The target was a Kelch repeat-containing protein from Caenorhabditis.

Target sequence: MSCFQVEIFDRRAHKWRPGPSMLNVRSGAGVTVHDRKIIAVGGHKGPEIHRSAEILIGDEWMELSNMAIPRRNTAAAALNGLLYAVGGDDGSSNLSTIECIQLTEKTESQWKIIDAPMSQGRSYAGIALIPKEF

Starting minibinder sequence: MASFVKLVRISDDGEEVDEGDPDPDPDDKFTIRATAVLTTPNGQVYLAVISAKSKKELKKILKDLEKLADKLDATLIKVKS

Co-folded model of the target and the binder:
Amino acid sequence: MSCFQVEIFDRRAHKWRPGPSMLNVRSGAGVTVHDRKIIAVGGHKGPEIHRSAEILIGDEWMELSNMAIPRRNTAAAALNGLLYAVGGDDGSSNLSTIECIQLTEKTESQWKIIDAPMSQGRSYAGIALIPKEF
Amino acid sequence: MASFVKLVRISDDGEEVDEGDPDPDPDDKFTIRATAVLTTPNGQVYLAVISAKSKKELKKILKDLEKLADKLDATLIKVKS
Repeated sequence: MSCFQVEIFDRRAHKWRPGPSMLNVRSGAGVTVHDRKIIAVGGHKGPEIHRSAEILIGDEWMELSNMAIPRRNTAAAALNGLLYAVGGDDGSSNLSTIECIQLTEKTESQWKIIDAPMSQGRSYAGIALIPKEF
Repeated sequence: MASFVKLVRISDDGEEVDEGDPDPDPDDKFTIRATAVLTTPNGQVYLAVISAKSKKELKKILKDLEKLADKLDATLIKVKS
């Protein structure tokens, strides 16, 4: 039996069909869009909590570099060319940390923890990072 | 708690434009979660963050998004999370 995390609605047939398979199973991933490309951040596969993220380019998922902290139930947002991962949990505690990575055409970017944590650790279902120039 | 959909329009530079009530329910243990992405022919992107109490409620929400995709002539992709 197949389990498809990504599905595309076929409007002519009025049915859902499998989309491009992600590289990892990502329950509780943060999902956002940058430059019309879907990004999935963190999540877990059974007991394994991911540090990785991936971006859909065309019909292929491509891995981004690993986050500093494994995060499930994390929020993802893209703003001003940066991809943010906010909170979540690492399997032990709710995380107060935020990390971001520069989304560039060059693949050398690394995640950096922002020196401005939330006041409490939080697992999020969805997120609005209210943009304010920092 | 009721199922909800937060519909967010994504600008061309990646900024979210919040068009819905952001009511993040911390009771994740009893909800089905998905994110749907609609992309119009002119490249406008909408992100629908879905929290549903049941598979039946999820199907109702997805049916509404299918109609929206038809109205906008948009592609519709969902990602289970």

Every structure and effect reported here was computed, not measured.

The S81Q change was predicted to compromise affinity for the target. Ser81, at the binder's C-terminus, lay against target Gly28 and shared a backbone hydrogen bond with it. Glutamine kept that bond, added another to the backbone of target Ala29 and reached target Val31. These contacts did not explain the loss, and the starting design remained the parent sequence.

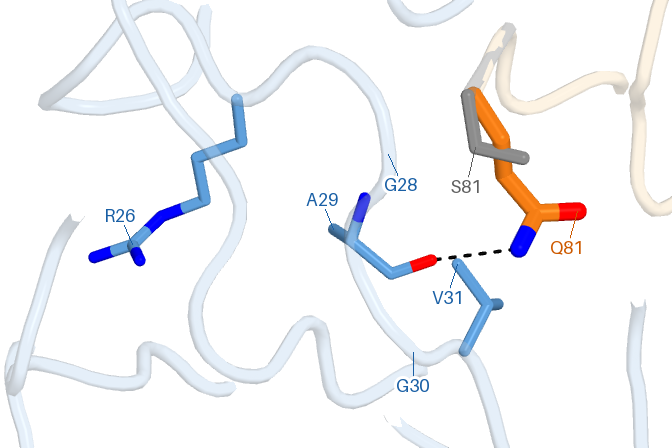
S81Q near target Gly28, Ala29 and Val31, with the old side chain gray, the new one orange and target residues blue. These views use one predicted model apiece and draw its polar contacts as dashes; the description keeps to bonds found in a majority of the models.

The binder bearing I77L underperformed the parent sequence in the prediction. Ile77, on the binder's fifth strand, nestled against target Ile8 and Ile38. Leucine touched both and also target Val6, while binder Val49 gained target Ile127. Isoleucine branches closer to the backbone and favors strands, which may have mattered more than the added contacts.

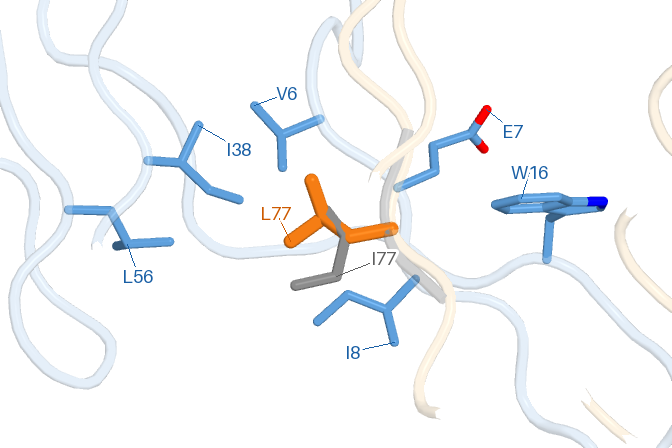
I77L with target Val6, Ile8 and Ile38.

Had V45Y/L76Q/V79Q/S81Y been adopted, the target would have been held far more weakly, by prediction. No reliable binding arrangement emerged. In the parent sequence, binder Val45 had met target Val33 and Arg36, Leu76 had covered target Phe9 and Trp16, and Val79 had touched target Val6 and Val31. Polar glutamines plausibly suited those oily surfaces poorly, although the two bulky tyrosines could also have contributed.

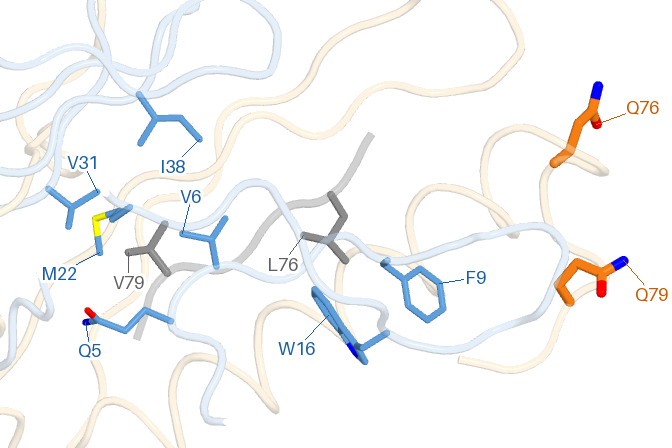
L76Q/V79Q overlaid on the parent's pose, with target Val6, Phe9, Trp16 and Val31.

When introduced into this binder, E15D/E66Q/D70N/V79I greatly impaired predicted binding. The complex could not be placed with confidence. On the binder's helix, Glu66 had rested on target Phe9 and hydrogen-bonded to target Trp16, while Asp70 had formed a salt bridge with target Arg11. The amides removed both negative charges, but binder position 79 grew and the peripheral position 15 shrank too, so no single cause could be assigned.

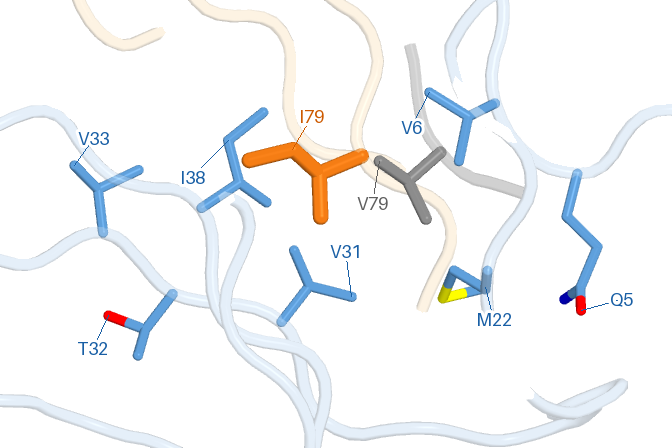
V79I overlaid on the parent's pose, with target Val6, Val31 and Ile38.

All told, the D13N/V49R/K55E/S81Q design was predicted to bind the target more strongly. It became the parent sequence. In a binder loop, Asp13 had only grazed target Asn80, whereas Asn13 hydrogen-bonded to it, including backbone to backbone. On the binder's fourth strand, Arg49 bonded to the backbone of target Val31, which valine's hydrocarbon side chain could not do. Binder position 55 had no lasting contact before or after, and Gln81 repeated its earlier contacts.

The binder also shifted, bringing its Leu47 onto target Val33 and its Leu62 onto target Trp16. Since S81Q alone had been unfavorable, the gain probably depended on the other changes or on the combination.

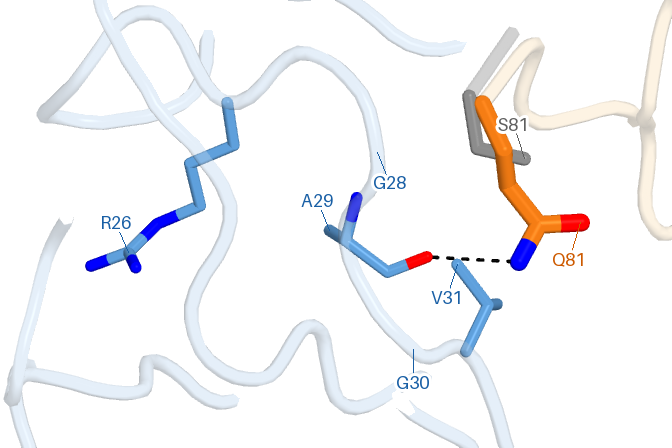
S81Q with target Gly28, Ala29 and Val31.

The I77R change severely compromised predicted affinity. Binder Ile77, which by now touched target Val6, Ile8 and Ile38, gave way to an arginine with no stable contact, and the binder sat in a different orientation. Burying a charge among these hydrocarbon side chains would presumably have been costly.

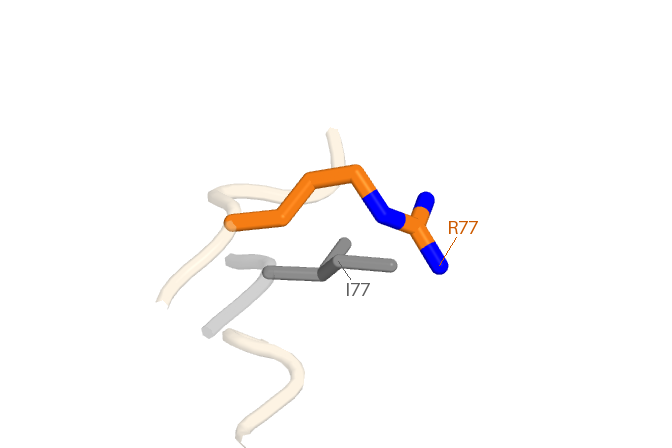
I77R, with the previous binder overlaid on the new pose and no target residue near enough to draw.

The binder bearing L47H/E66D/L76V/K80E fell far below the parent sequence in the prediction. It had no dependable docked structure. Histidine brought polarity to the binder position facing target Val33, while aspartate and valine shortened two side chains that had reached target Phe9 and Trp16. Binder Lys80 had only brushed the target's N-terminus in this parent.

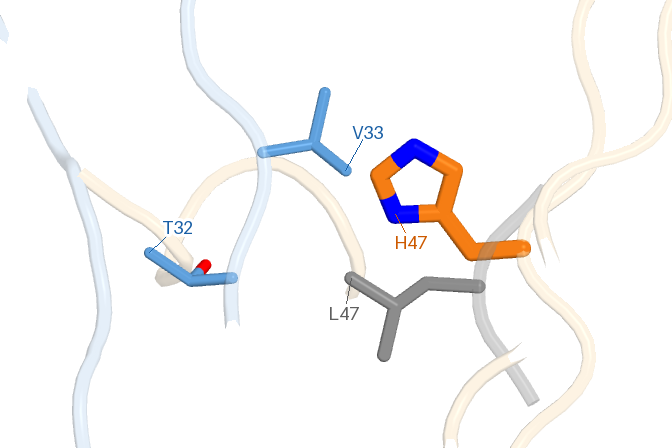
L47H overlaid on the parent's pose, with target Thr32 and Val33.

With E66D alone, the target was expected to be held far more weakly. Again no credible complex formed, so this change could by itself have accounted for the preceding result. Aspartate kept the charge but was one methylene shorter, probably offering less nonpolar surface to target Phe9 and holding its carboxylate awkwardly near the aromatic rings.

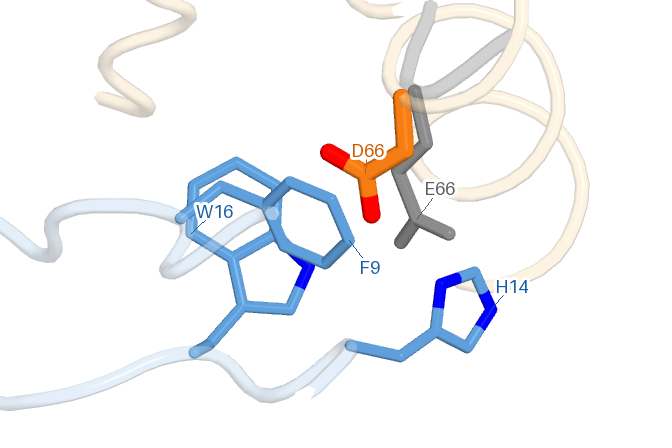
E66D overlaid on the parent's pose, with target Phe9, His14 and Trp16.

When introduced together, N13Y/D28L/E66L/D73E impaired modelled binding. Binder Tyr13 lost the bonds to target Asn80, and Glu73 lost the salt bridge that the shorter Asp73 had made from its loop to target Arg11. Binder Leu66 still met target Phe9 but could not hydrogen-bond to Trp16, and binder position 28 stayed out of contact. With several polar links gone at once, leucine's own effect remained unclear.

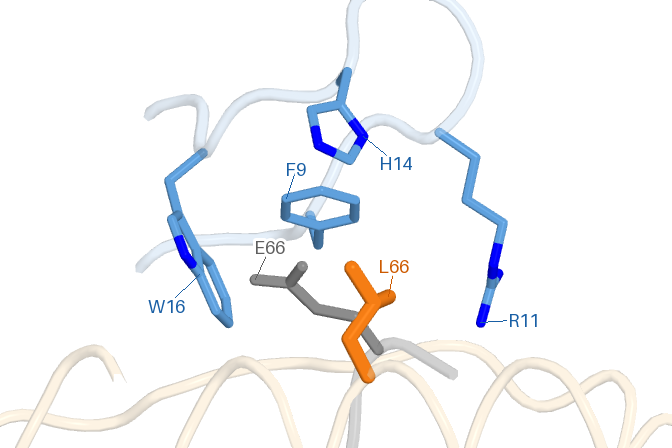
E66L with target Phe9, Arg11, His14 and Trp16.

Overall, the A52V design was predicted to bind about as well as the parent sequence. Neither side chain at this position on the binder's fourth strand engaged the target. Binder Val79 lost touch with target Val6 at no evident cost, and the change was not kept.

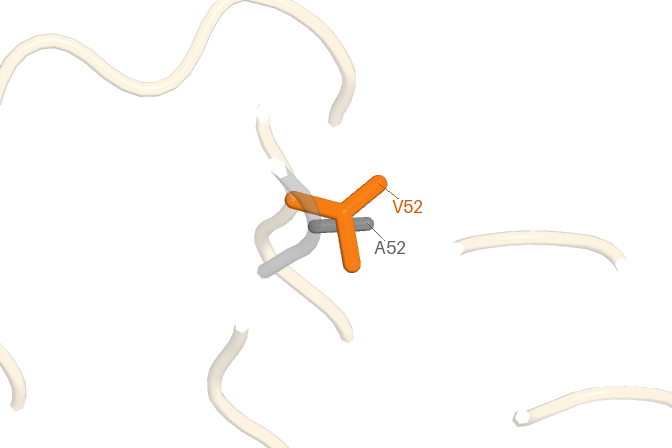
A52V, with no target residue near enough to draw.

The D28W/V37I/E66Y/A74W changes sharply reduced predicted affinity. The binder's placement became uncertain. All four enlarged a side chain, including binder Val37 against target Val33 and Ile38, Glu66 against target Phe9, and Ala74 at the fringe of target Arg11. Crowding was a plausible cause, though its location could not be established.

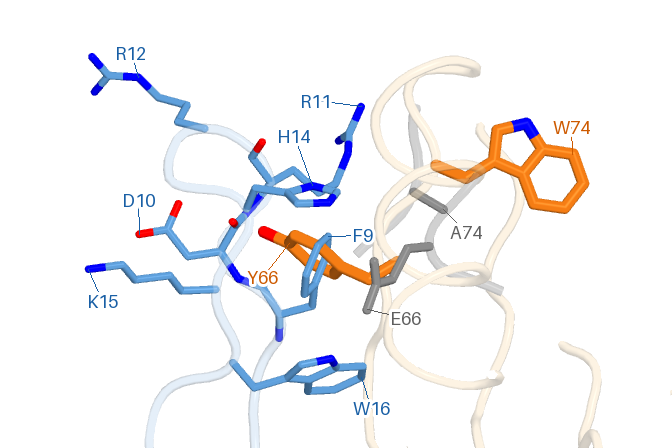
A74W/E66Y overlaid on the parent's pose, with target Phe9, Arg11, His14 and Trp16.

The binder bearing N13Y/D73Q/A74Y/V79Q was computed to perform far worse than the parent sequence. No trustworthy complex was obtained. The changes replaced the binder's partner for target Asn80, removed a charge and added bulk beside target Arg11, and put an amide where valine had met target Val6, Val31 and Ile38. Both designs containing V79Q fared badly, consistent with a nonpolar preference there, but neither isolated it.

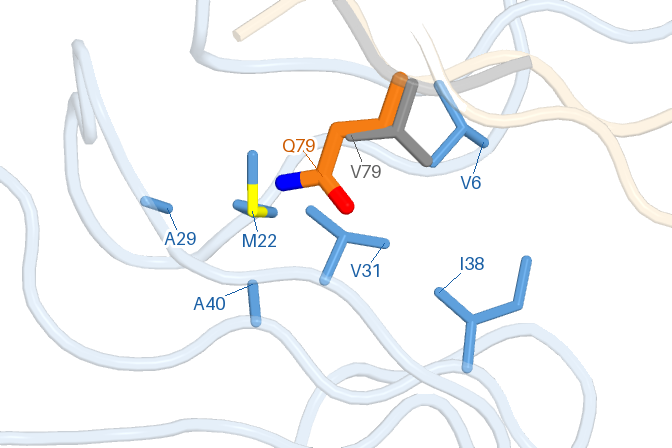
V79Q overlaid on the parent's pose, with target Val6, Val31 and Ile38.

Had E66N been adopted, the predicted hold on the target would have been much weaker. Binder Asn66 still touched target Phe9 but lacked the bond to Trp16, and binder Asn13 lost its backbone bond to target Asn80. Because neutral asparagine fared poorly, as aspartate had, the trouble seemed to lie in a short polar side chain more than in charge.

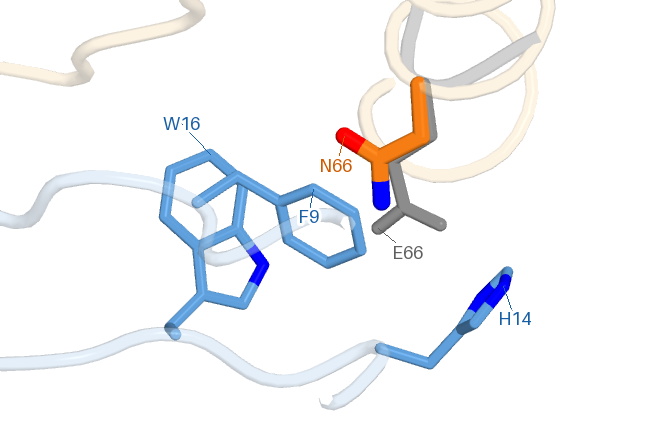
E66N with target Phe9, His14 and Trp16.

When introduced alone, D28L had essentially no effect on predicted binding. Asp28, in a binder loop, had made no lasting contact. Leucine skimmed target Tyr124, and neighboring binder Lys29 settled against that ring, apparently to little benefit. The parent sequence was retained.

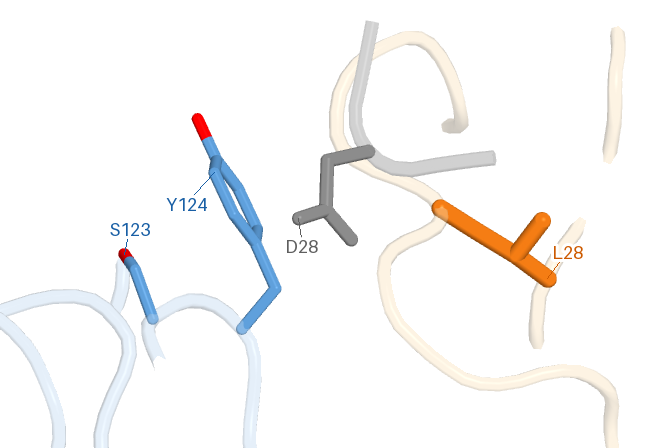
D28L with target Ser123 and Tyr124.

Taken together, N13T/A69L/D70M/K78E gave far weaker predicted binding. The binding arrangement was left unresolved. Binder Lys78 had lain along target Glu7 and Trp16 and formed a salt bridge with Glu7, so glutamate likely turned attraction into repulsion. Binder Met70 could not replace the salt bridge to target Arg11, Leu69 added bulk nearby, and Thr13 altered the partner of target Asn80. Any of these might have contributed.

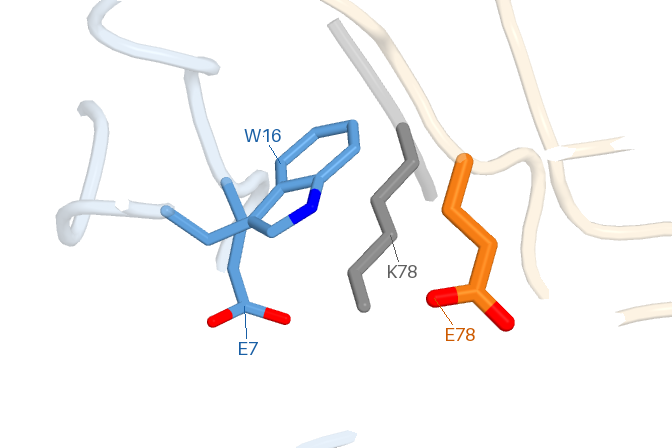
K78E overlaid on the parent's pose, with target Glu7 and Trp16.

The N13D/E15M/D23S/Q81S changes lowered predicted affinity. Two restored starting residues: binder Asp13 gave up the bonds to target Asn80, and Ser81 kept only its backbone bond to target Gly28. The binder shifted, and its Leu47 left target Val33. Binder Met15 found target Ala77 and Ile127, evidently without compensating, while binder position 23 remained clear of the target.

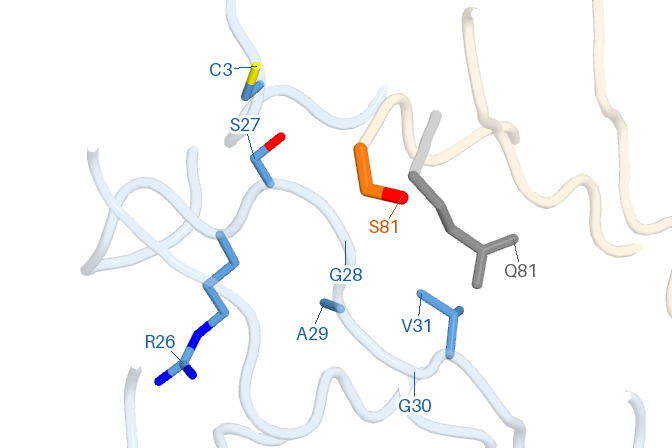
Q81S with target Gly28, Ala29 and Val31.

The binder bearing I77A greatly underperformed the parent sequence in the prediction. No convincing complex remained. Alanine's methyl group was probably too small to fill the space against target Val6, Ile8 and Ile38. With the leucine and arginine results, this suggested that size, shape and hydrophobicity all mattered at binder position 77.

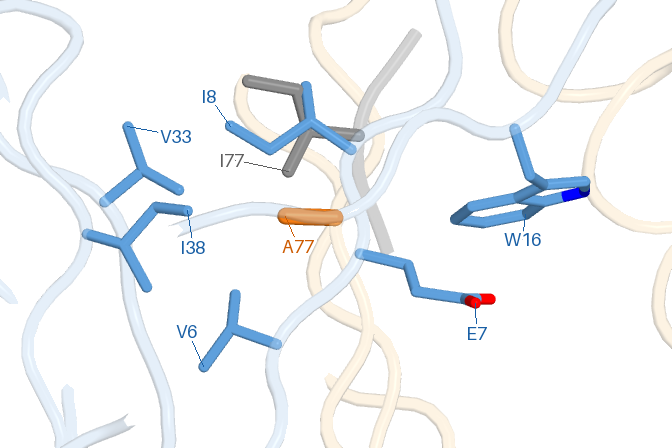
I77A with target Val6, Ile8 and Ile38.

With E66V adopted, the target was predicted to be held more tightly. This design became the parent sequence. Binder Val66 kept the contact with target Phe9 while giving up the hydrogen bond to Trp16, and binder Val79 lost target Val6. The hydrogen bond was therefore dispensable. A reasonable inference was that this aromatic patch favored nonpolar surface, which valine supplied directly, glutamate supplied through its longer stem, and aspartate and asparagine supplied poorly. The leucine and tyrosine designs had carried too many other changes to test this.

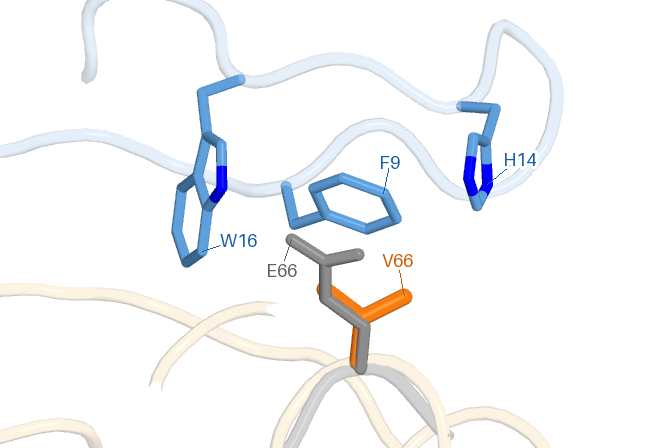
E66V with target Phe9, His14 and Trp16.

When introduced into this binder, N13D/R49K/I77L/K80Y impaired predicted binding. Binder Asp13 lost target Asn80, and Lys49 only approached target Val31, without arginine's hydrogen bond. Binder Tyr80 preserved the backbone bonds to target Gln5 and leaned against it. Binder Leu77 and Val79 both reached target Val6, and binder Ala74 gained a backbone bond to target Arg11. The lost polar links, along with a leucine already unfavorable on its own, may have outweighed these additions.

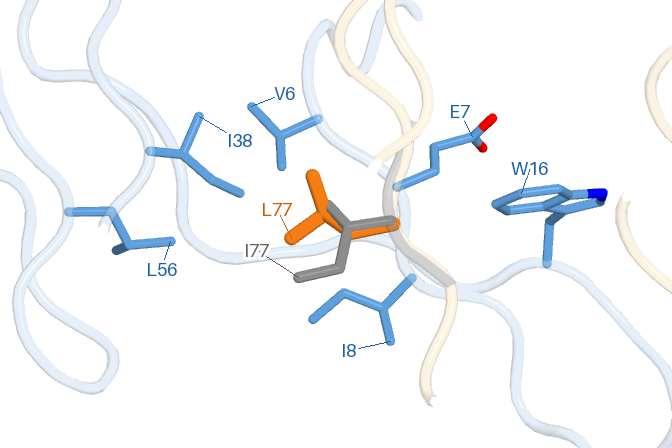
I77L with target Val6, Ile8 and Ile38.

The best design carried D13N/V49R/K55E/E66V/S81Q. Its interface was confidently modelled, and it was predicted to bind far better than the starting design.

Final sequence: MASFVKLVRISDNGEEVDEGDPDPDPDDKFTIRATAVLTTPNGQVYLARISAKSEKELKKILKDLVKLADKLDATLIKVKQ

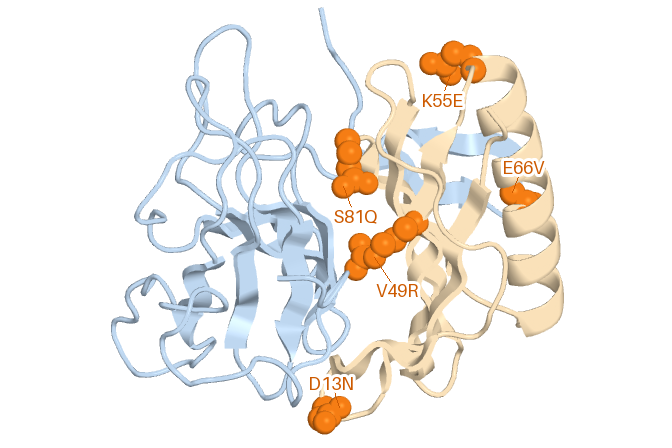
The final complex, with the target pale blue, the binder pale orange and side chains differing from the start as orange spheres.

The predictions favored a binder whose fifth strand paired with the target's backbone, through binder Leu76, Lys78 and Lys80 opposite target Phe9, Glu7 and Gln5. Nonpolar side chains surrounded that pairing. Isoleucine was preferred at binder position 77, against target Ile8 and Ile38, and valine at position 66, against target Phe9. Binder Leu62 and Leu76 covered target Trp16, while binder Val37, Val45, Leu47 and Val79 covered the patch around target Val31 and Val33.

The favored polar contacts joined binder Asp70 and Asp73 to target Arg11, binder Lys78 to target Glu7, binder Asn13 to target Asn80, and binder Arg49 and Gln81 to the target's backbone. Their support came from combined changes, so their individual worth remained uncertain, and S81Q alone had been unfavorable.

The predictions argued most clearly against shrinking, charging or reshaping binder Ile77, and against short polar residues at position 66. Less directly, they discouraged polar groups on the hydrophobic face, added aromatic bulk and broken salt bridges. Extra contacts alone were a poor guide to predicted improvement.